Q: How does the starting minibinder sit on the UPF0223 protein SAS1032 from Staphylococcus aureus?

Target: MEYEYPIDLDWSNEEMISVINFFNHVEKYYESGVTAGDFMGAYKRFKEIVPAKAEEKQIFNTFEKSSGYNSYKAVQDVKTHSEEQRVTAKK

Starting design: SKEEERALRRQLNIAINLLRIALRAREEAEERGDEESAELSSKIIDKLAEVIAELREMLREVIKSQ

A model of the two together, with the target as the first chain:
Amino acid sequence: MEYEYPIDLDWSNEEMISVINFFNHVEKYYESGVTAGDFMGAYKRFKEIVPAKAEEKQIFNTFEKSSGYNSYKAVQDVKTHSEEQRVTAKK
Amino acid sequence: SKEEERALRRQLNIAINLLRIALRAREEAEERGDEESAELSSKIIDKLAEVIAELREMLREVIKSQ
């Protein structure tokens, strides 16, 4: 499956890999489940790179358009769980 | 040119999607204990990061020249 990302040319290579890694965790949340601690760690790094809510919303919308996965809902669901809990999207 | 920019953006998107696939493949290999596959995936990730850096620099130059 090919997804589309808004590409920010100001990101370092490490920052871009971190953003992609966060979306891999969103994908896992919907497909097979994630450990809440791992997911929230990836999201925390994503927020350090993309602190503005408007930009986050644009990136989340672009990813959802190509993937069908709602990153915002994933974050809200996972954040209500303890670090060691495994969380999977409800059907 | 706008044609060059569109081509570079498409190539960059393809490379980023390949990087995502390689990152996931490495994780899955690690989970099943397949050290050989994990090492191969790591080499692919490193090469893709290099290609992506080159494509991003080329894109910057094309945008700057418009």

A: All structures and outcomes here come from computation, not from experiments. Residues belong to the binder unless marked as the target's. On helix 1, I16 and L23 rest against target I20, N17 and R20 hydrogen-bond to the target's N-terminal loop, and R24 and E27 form salt bridges with a target helix. On helix 2, I52 meets target M16, while R56, L59 and R60 gather around target L9.

Q: What does A49Y/L59F do on helix 2?

A: This mutant ranks lower, so the start remains the running best. A49 grazes target N13 and I17, and L59 leans on target L9. The aromatic rings may be too bulky, but the mutant cannot be placed reliably enough to tell.

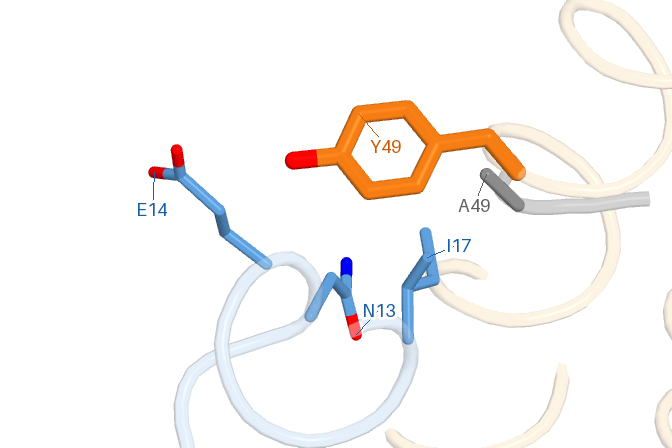
A49Y near target N13, E14 and I17, with the old side chain gray, the new one orange and target residues blue. Throughout, dashed lines are the polar contacts of just the one model drawn; a bond that most other predictions lack is treated as absent in the text.

Q: And L23I, on helix 1?

A: The ranking is about level, and it is not kept. Leucine's contact with target I20 gives way to a faint touch on target N24, suggesting that this leucine is dispensable.

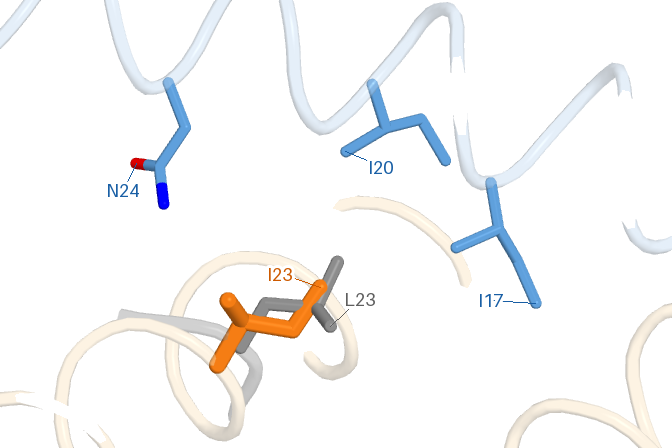
L23I beside target I17, I20 and N24.

Q: What about R20H/R56I, one on each helix?

A: That is a predicted loss. Both arginines hydrogen-bond to the target's loop backbone, which shorter side chains may struggle to reach. With no dependable model of the complex, neither replacement can be singled out.

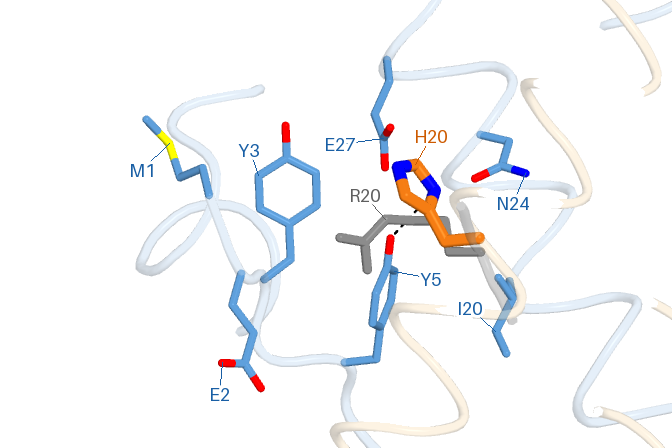
R20H among target M1, Y3, Y5, I20 and N24.

Q: How does N13Q/I16L/L23I fare on helix 1?

A: It ranks higher and becomes the running best. Where N13 only skims the loop, the longer Q13 lies against target E4 and I7 and hydrogen-bonds to the backbone of target Y5. L16 trades target I7 for M16, and I23 loses target I20. Since L23I alone is neutral, the other two probably supply the gain.

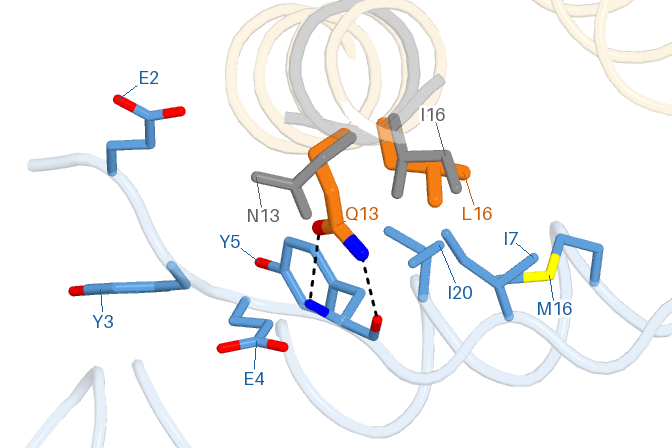
I16L and N13Q with target E4, Y5, I7, M16 and I20.

Q: What comes of E31K/R56K?

A: The pair is expected to hurt and is dropped. Position 31 on helix 1, previously without a steady partner, now puts positive charge near target K28 and R86. K56 keeps arginine's backbone bond to target W11 but loses target D8 and L9. Repulsion and shorter reach could both contribute.

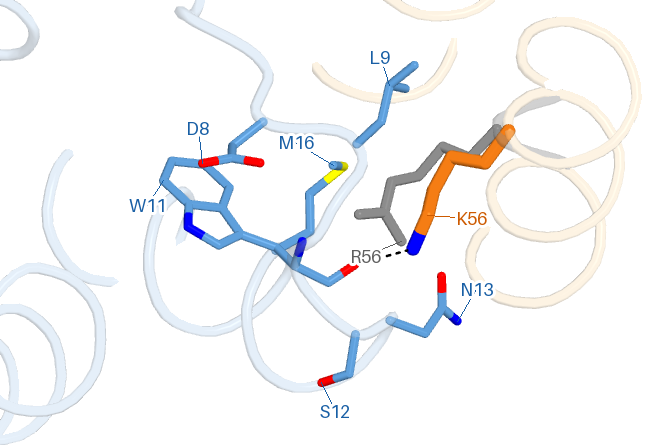
R56K near target D8, L9, W11 and M16.

Q: And R60K alone, late in helix 2?

A: It ranks lower and is set aside. Both side chains touch target L9 and bond to its backbone, so the local contacts don't explain this. Elsewhere, R20 loses a salt bridge to target E27.

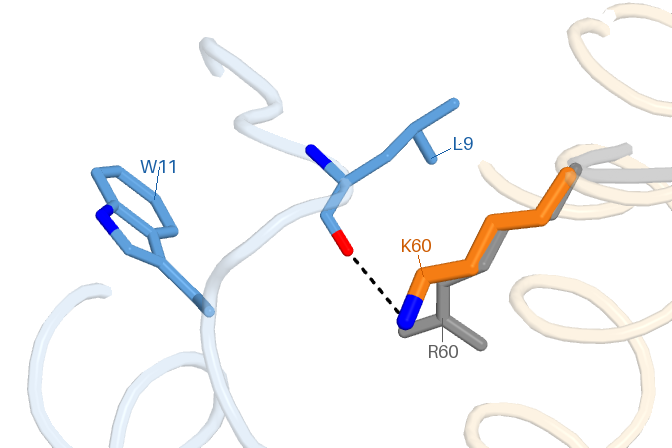
R60K beside target L9 and W11.

Q: What happens with I23Q/I52V?

A: A predicted loss leaves the running best unchanged. Q23 turns a light touch on target N24 into a hydrogen bond, but the smaller V52 has no steady partner, and L19 leaves target I17. The new bond may not repay the lost hydrophobic contact.

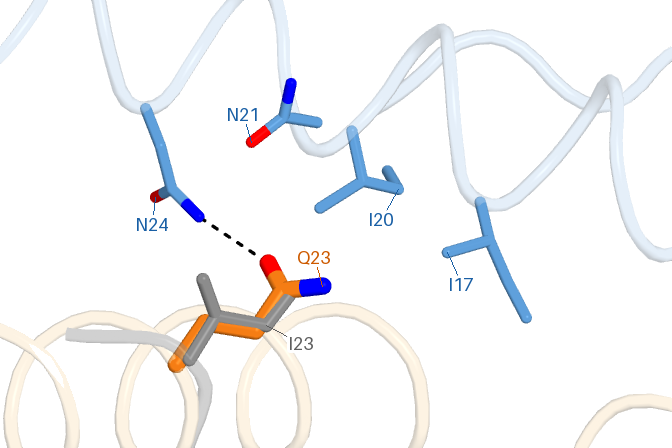
I23Q facing target I17, I20, N21 and N24.

Q: How about R9M/Q13L, early in helix 1?

A: It ranks far lower. M9 sits closer against target I7. L13 retains glutamine's contacts with target E4 and I7, but its nonpolar side chain cannot bond to the backbone of target Y5. That is a plausible cause, though R9M may share the blame.

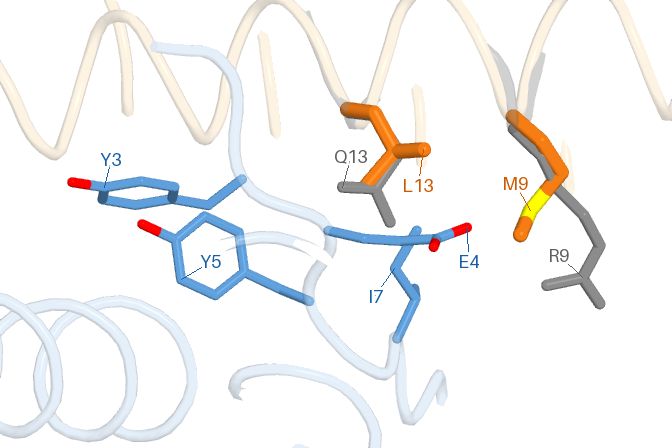
Q13L and R9M along target Y3, E4, Y5 and I7.

Q: What does N17R do, midway along helix 1?

A: It is expected to help slightly and is carried forward. Arginine keeps asparagine's bond to the backbone of target Y3 and adds a salt bridge with target E2. The charge pairing seems to outweigh reduced packing against target Y3 and Y5.

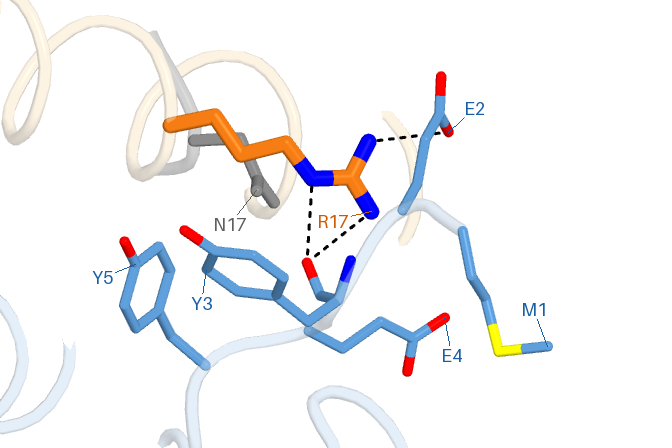
N17R next to target E2, Y3 and Y5.

Q: And L19M/R20L/R60V, across both helices?

A: The result is roughly a tie, so the running best stays. M19 holds target I17 but not I20. L20 gives up polar bonds to target Y5 and E27 while lying against target I20, N21 and N24, and V60 scarcely reaches target L9. New hydrogen bonds from R17 to target M1 and Y5 may compensate.

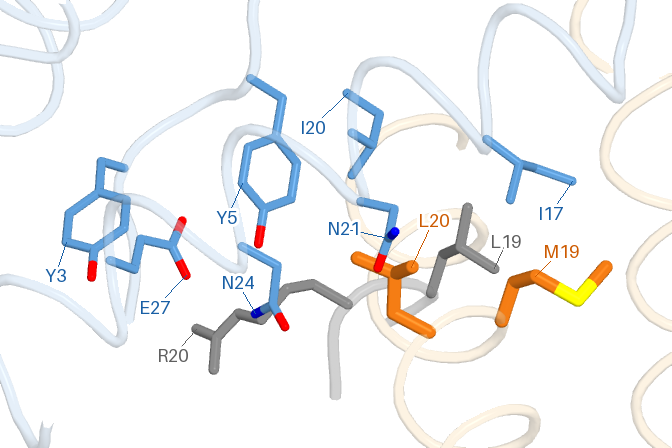
R20L and L19M with target Y5, I17, I20, N24 and E27.

Q: What of L12Y/R17Y on helix 1?

A: The ranking hardly moves, and neither is kept. Y12 meets target I7 as leucine does. Y17 exchanges the bonds to target E2 and Y3 for contact with target M1, which Q13 and I14 also reach, perhaps balancing the loss.

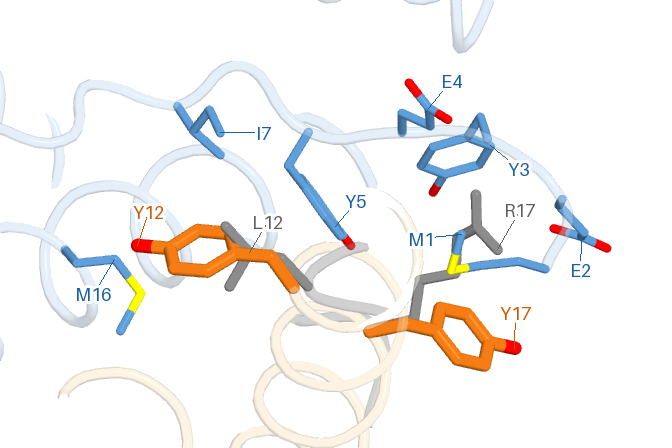
R17Y and L12Y near target M1, E2, Y3 and I7.

Q: How does Q13N/R17N/R56M compare?

A: It ranks lower than the running best. N13 still bonds to the loop backbone but no longer rests on target E4 and Y5, and N17 lacks the bridge to target E2. M56 swaps hydrogen bonds to target W11 and N13 for contact with target M16. This mutant alone cannot separate those effects.

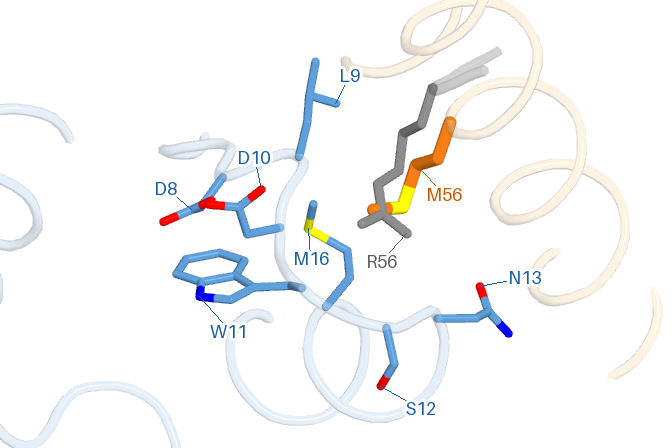
R56M near target L9, W11, N13 and M16.

Q: And R56M by itself?

A: This is a predicted gain, and it joins the running best. Methionine forgoes arginine's hydrogen bonds and nestles against target L9 and M16, a hydrophobic patch that seems to suit a flexible nonpolar chain. The previous mutant's loss therefore points to Q13N/R17N.

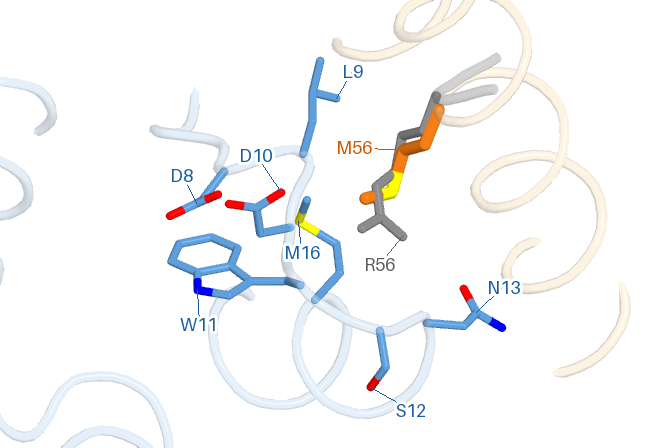
R56M with target L9, M16 and the residues around W11.

Q: What does A53S/R60K do on helix 2?

A: It ranks slightly higher, and both are kept. S53 touches target N13 more lightly than alanine does, while K60 keeps target L9 and adds a salt bridge to target D10. The earlier, lower-ranked R60K lacks that bridge, so lysine's value may depend on its surroundings, or S53 may be responsible.

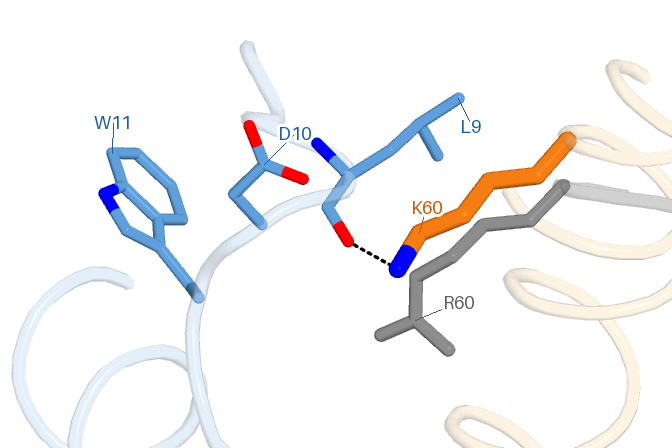
R60K alongside target L9, D10 and W11.

Q: What about R17Y/M56R?

A: The predicted loss is large. Y17 gives up the bonds to target E2 and Y3. R56 regains hydrogen bonds around target L9, W11 and N13, yet L16 and L19 shed hydrophobic contacts. This fits a preference for methionine at 56, although both replacements may matter.

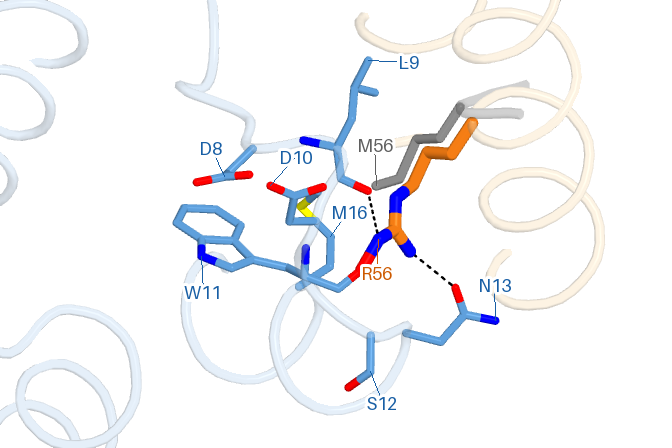
M56R among target L9, W11, N13 and M16.

Q: And R20W/L59Q?

A: That mutant is expected to hurt greatly. W20 spreads as far as target F23 and F63, but has only a hydrogen bond to target E27 in place of the salt bridge. Q59 puts a polar group against target L9. With L16 leaving target I20 and L19 leaving target I17, the bulky ring may be displacing its neighbours.

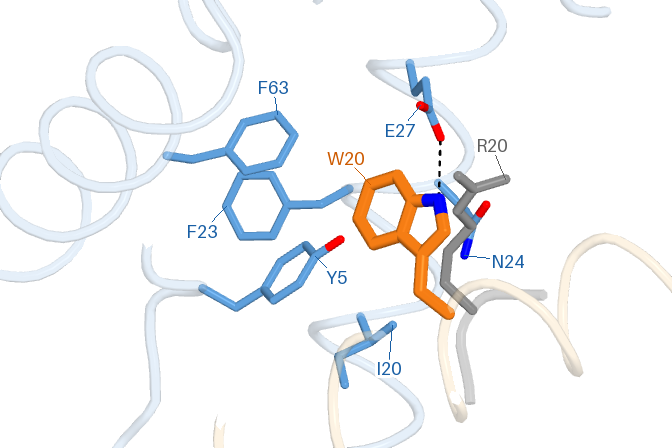
R20W amid target Y5, I20, F23, E27 and F63.

Q: How does E50N/S65A fare on helix 2?

A: It ranks higher and becomes the running best. E50 only brushes target N13, whereas the neutral amide of N50 hydrogen-bonds to it. Position 65 has no steady target contact either way, though alanine generally favors a helix. Neither replacement is tested alone.

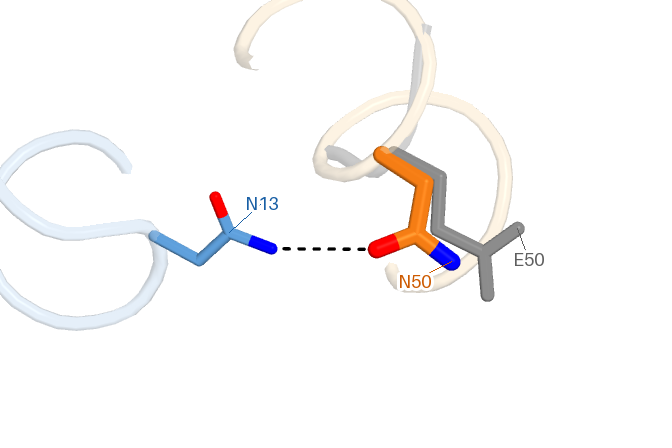
E50N beside target N13.

Q: Which design is best overall?

A: The one carrying N13Q/I16L/N17R/L23I/E50N/A53S/R56M/R60K/S65A. It ranks far higher than the start, and its interface is predicted with confidence.

Final design: SKEEERALRRQLQIALRLLRIAIRAREEAEERGDEESAELSSKIIDKLANVISELMEMLKEVIKAQ

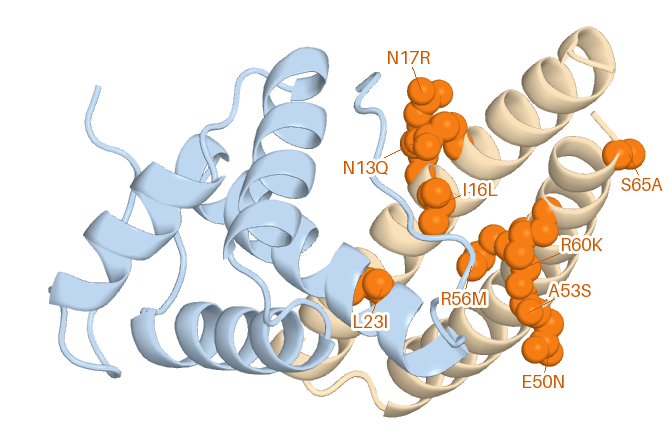
The final complex, with the target pale blue, the binder pale orange and side chains that differ from the start as orange spheres.

Q: What does this target want from a binder?

A: The predictions favor a hydrophobic centre of moderately sized side chains, with L16 and L19 over target M16 and I20, and M56 and L59 against target L9. Around it they favor hydrogen bonds, from Q13 and R17 to the N-terminal loop backbone and from N50 to target N13. Complementary charges line the edges, where R20 and R24 meet target E27, binder E27 meets target K28, and K60 meets target D10.

The warnings are less certain because they come from combined replacements. The predictions disfavor mutants with leucine at 13, lysine at 31, tryptophan at 20 together with glutamine at 59, or aromatic rings at both 49 and 59. Extra hydrogen bonds also appear to be a poor trade when the hydrophobic centre loosens.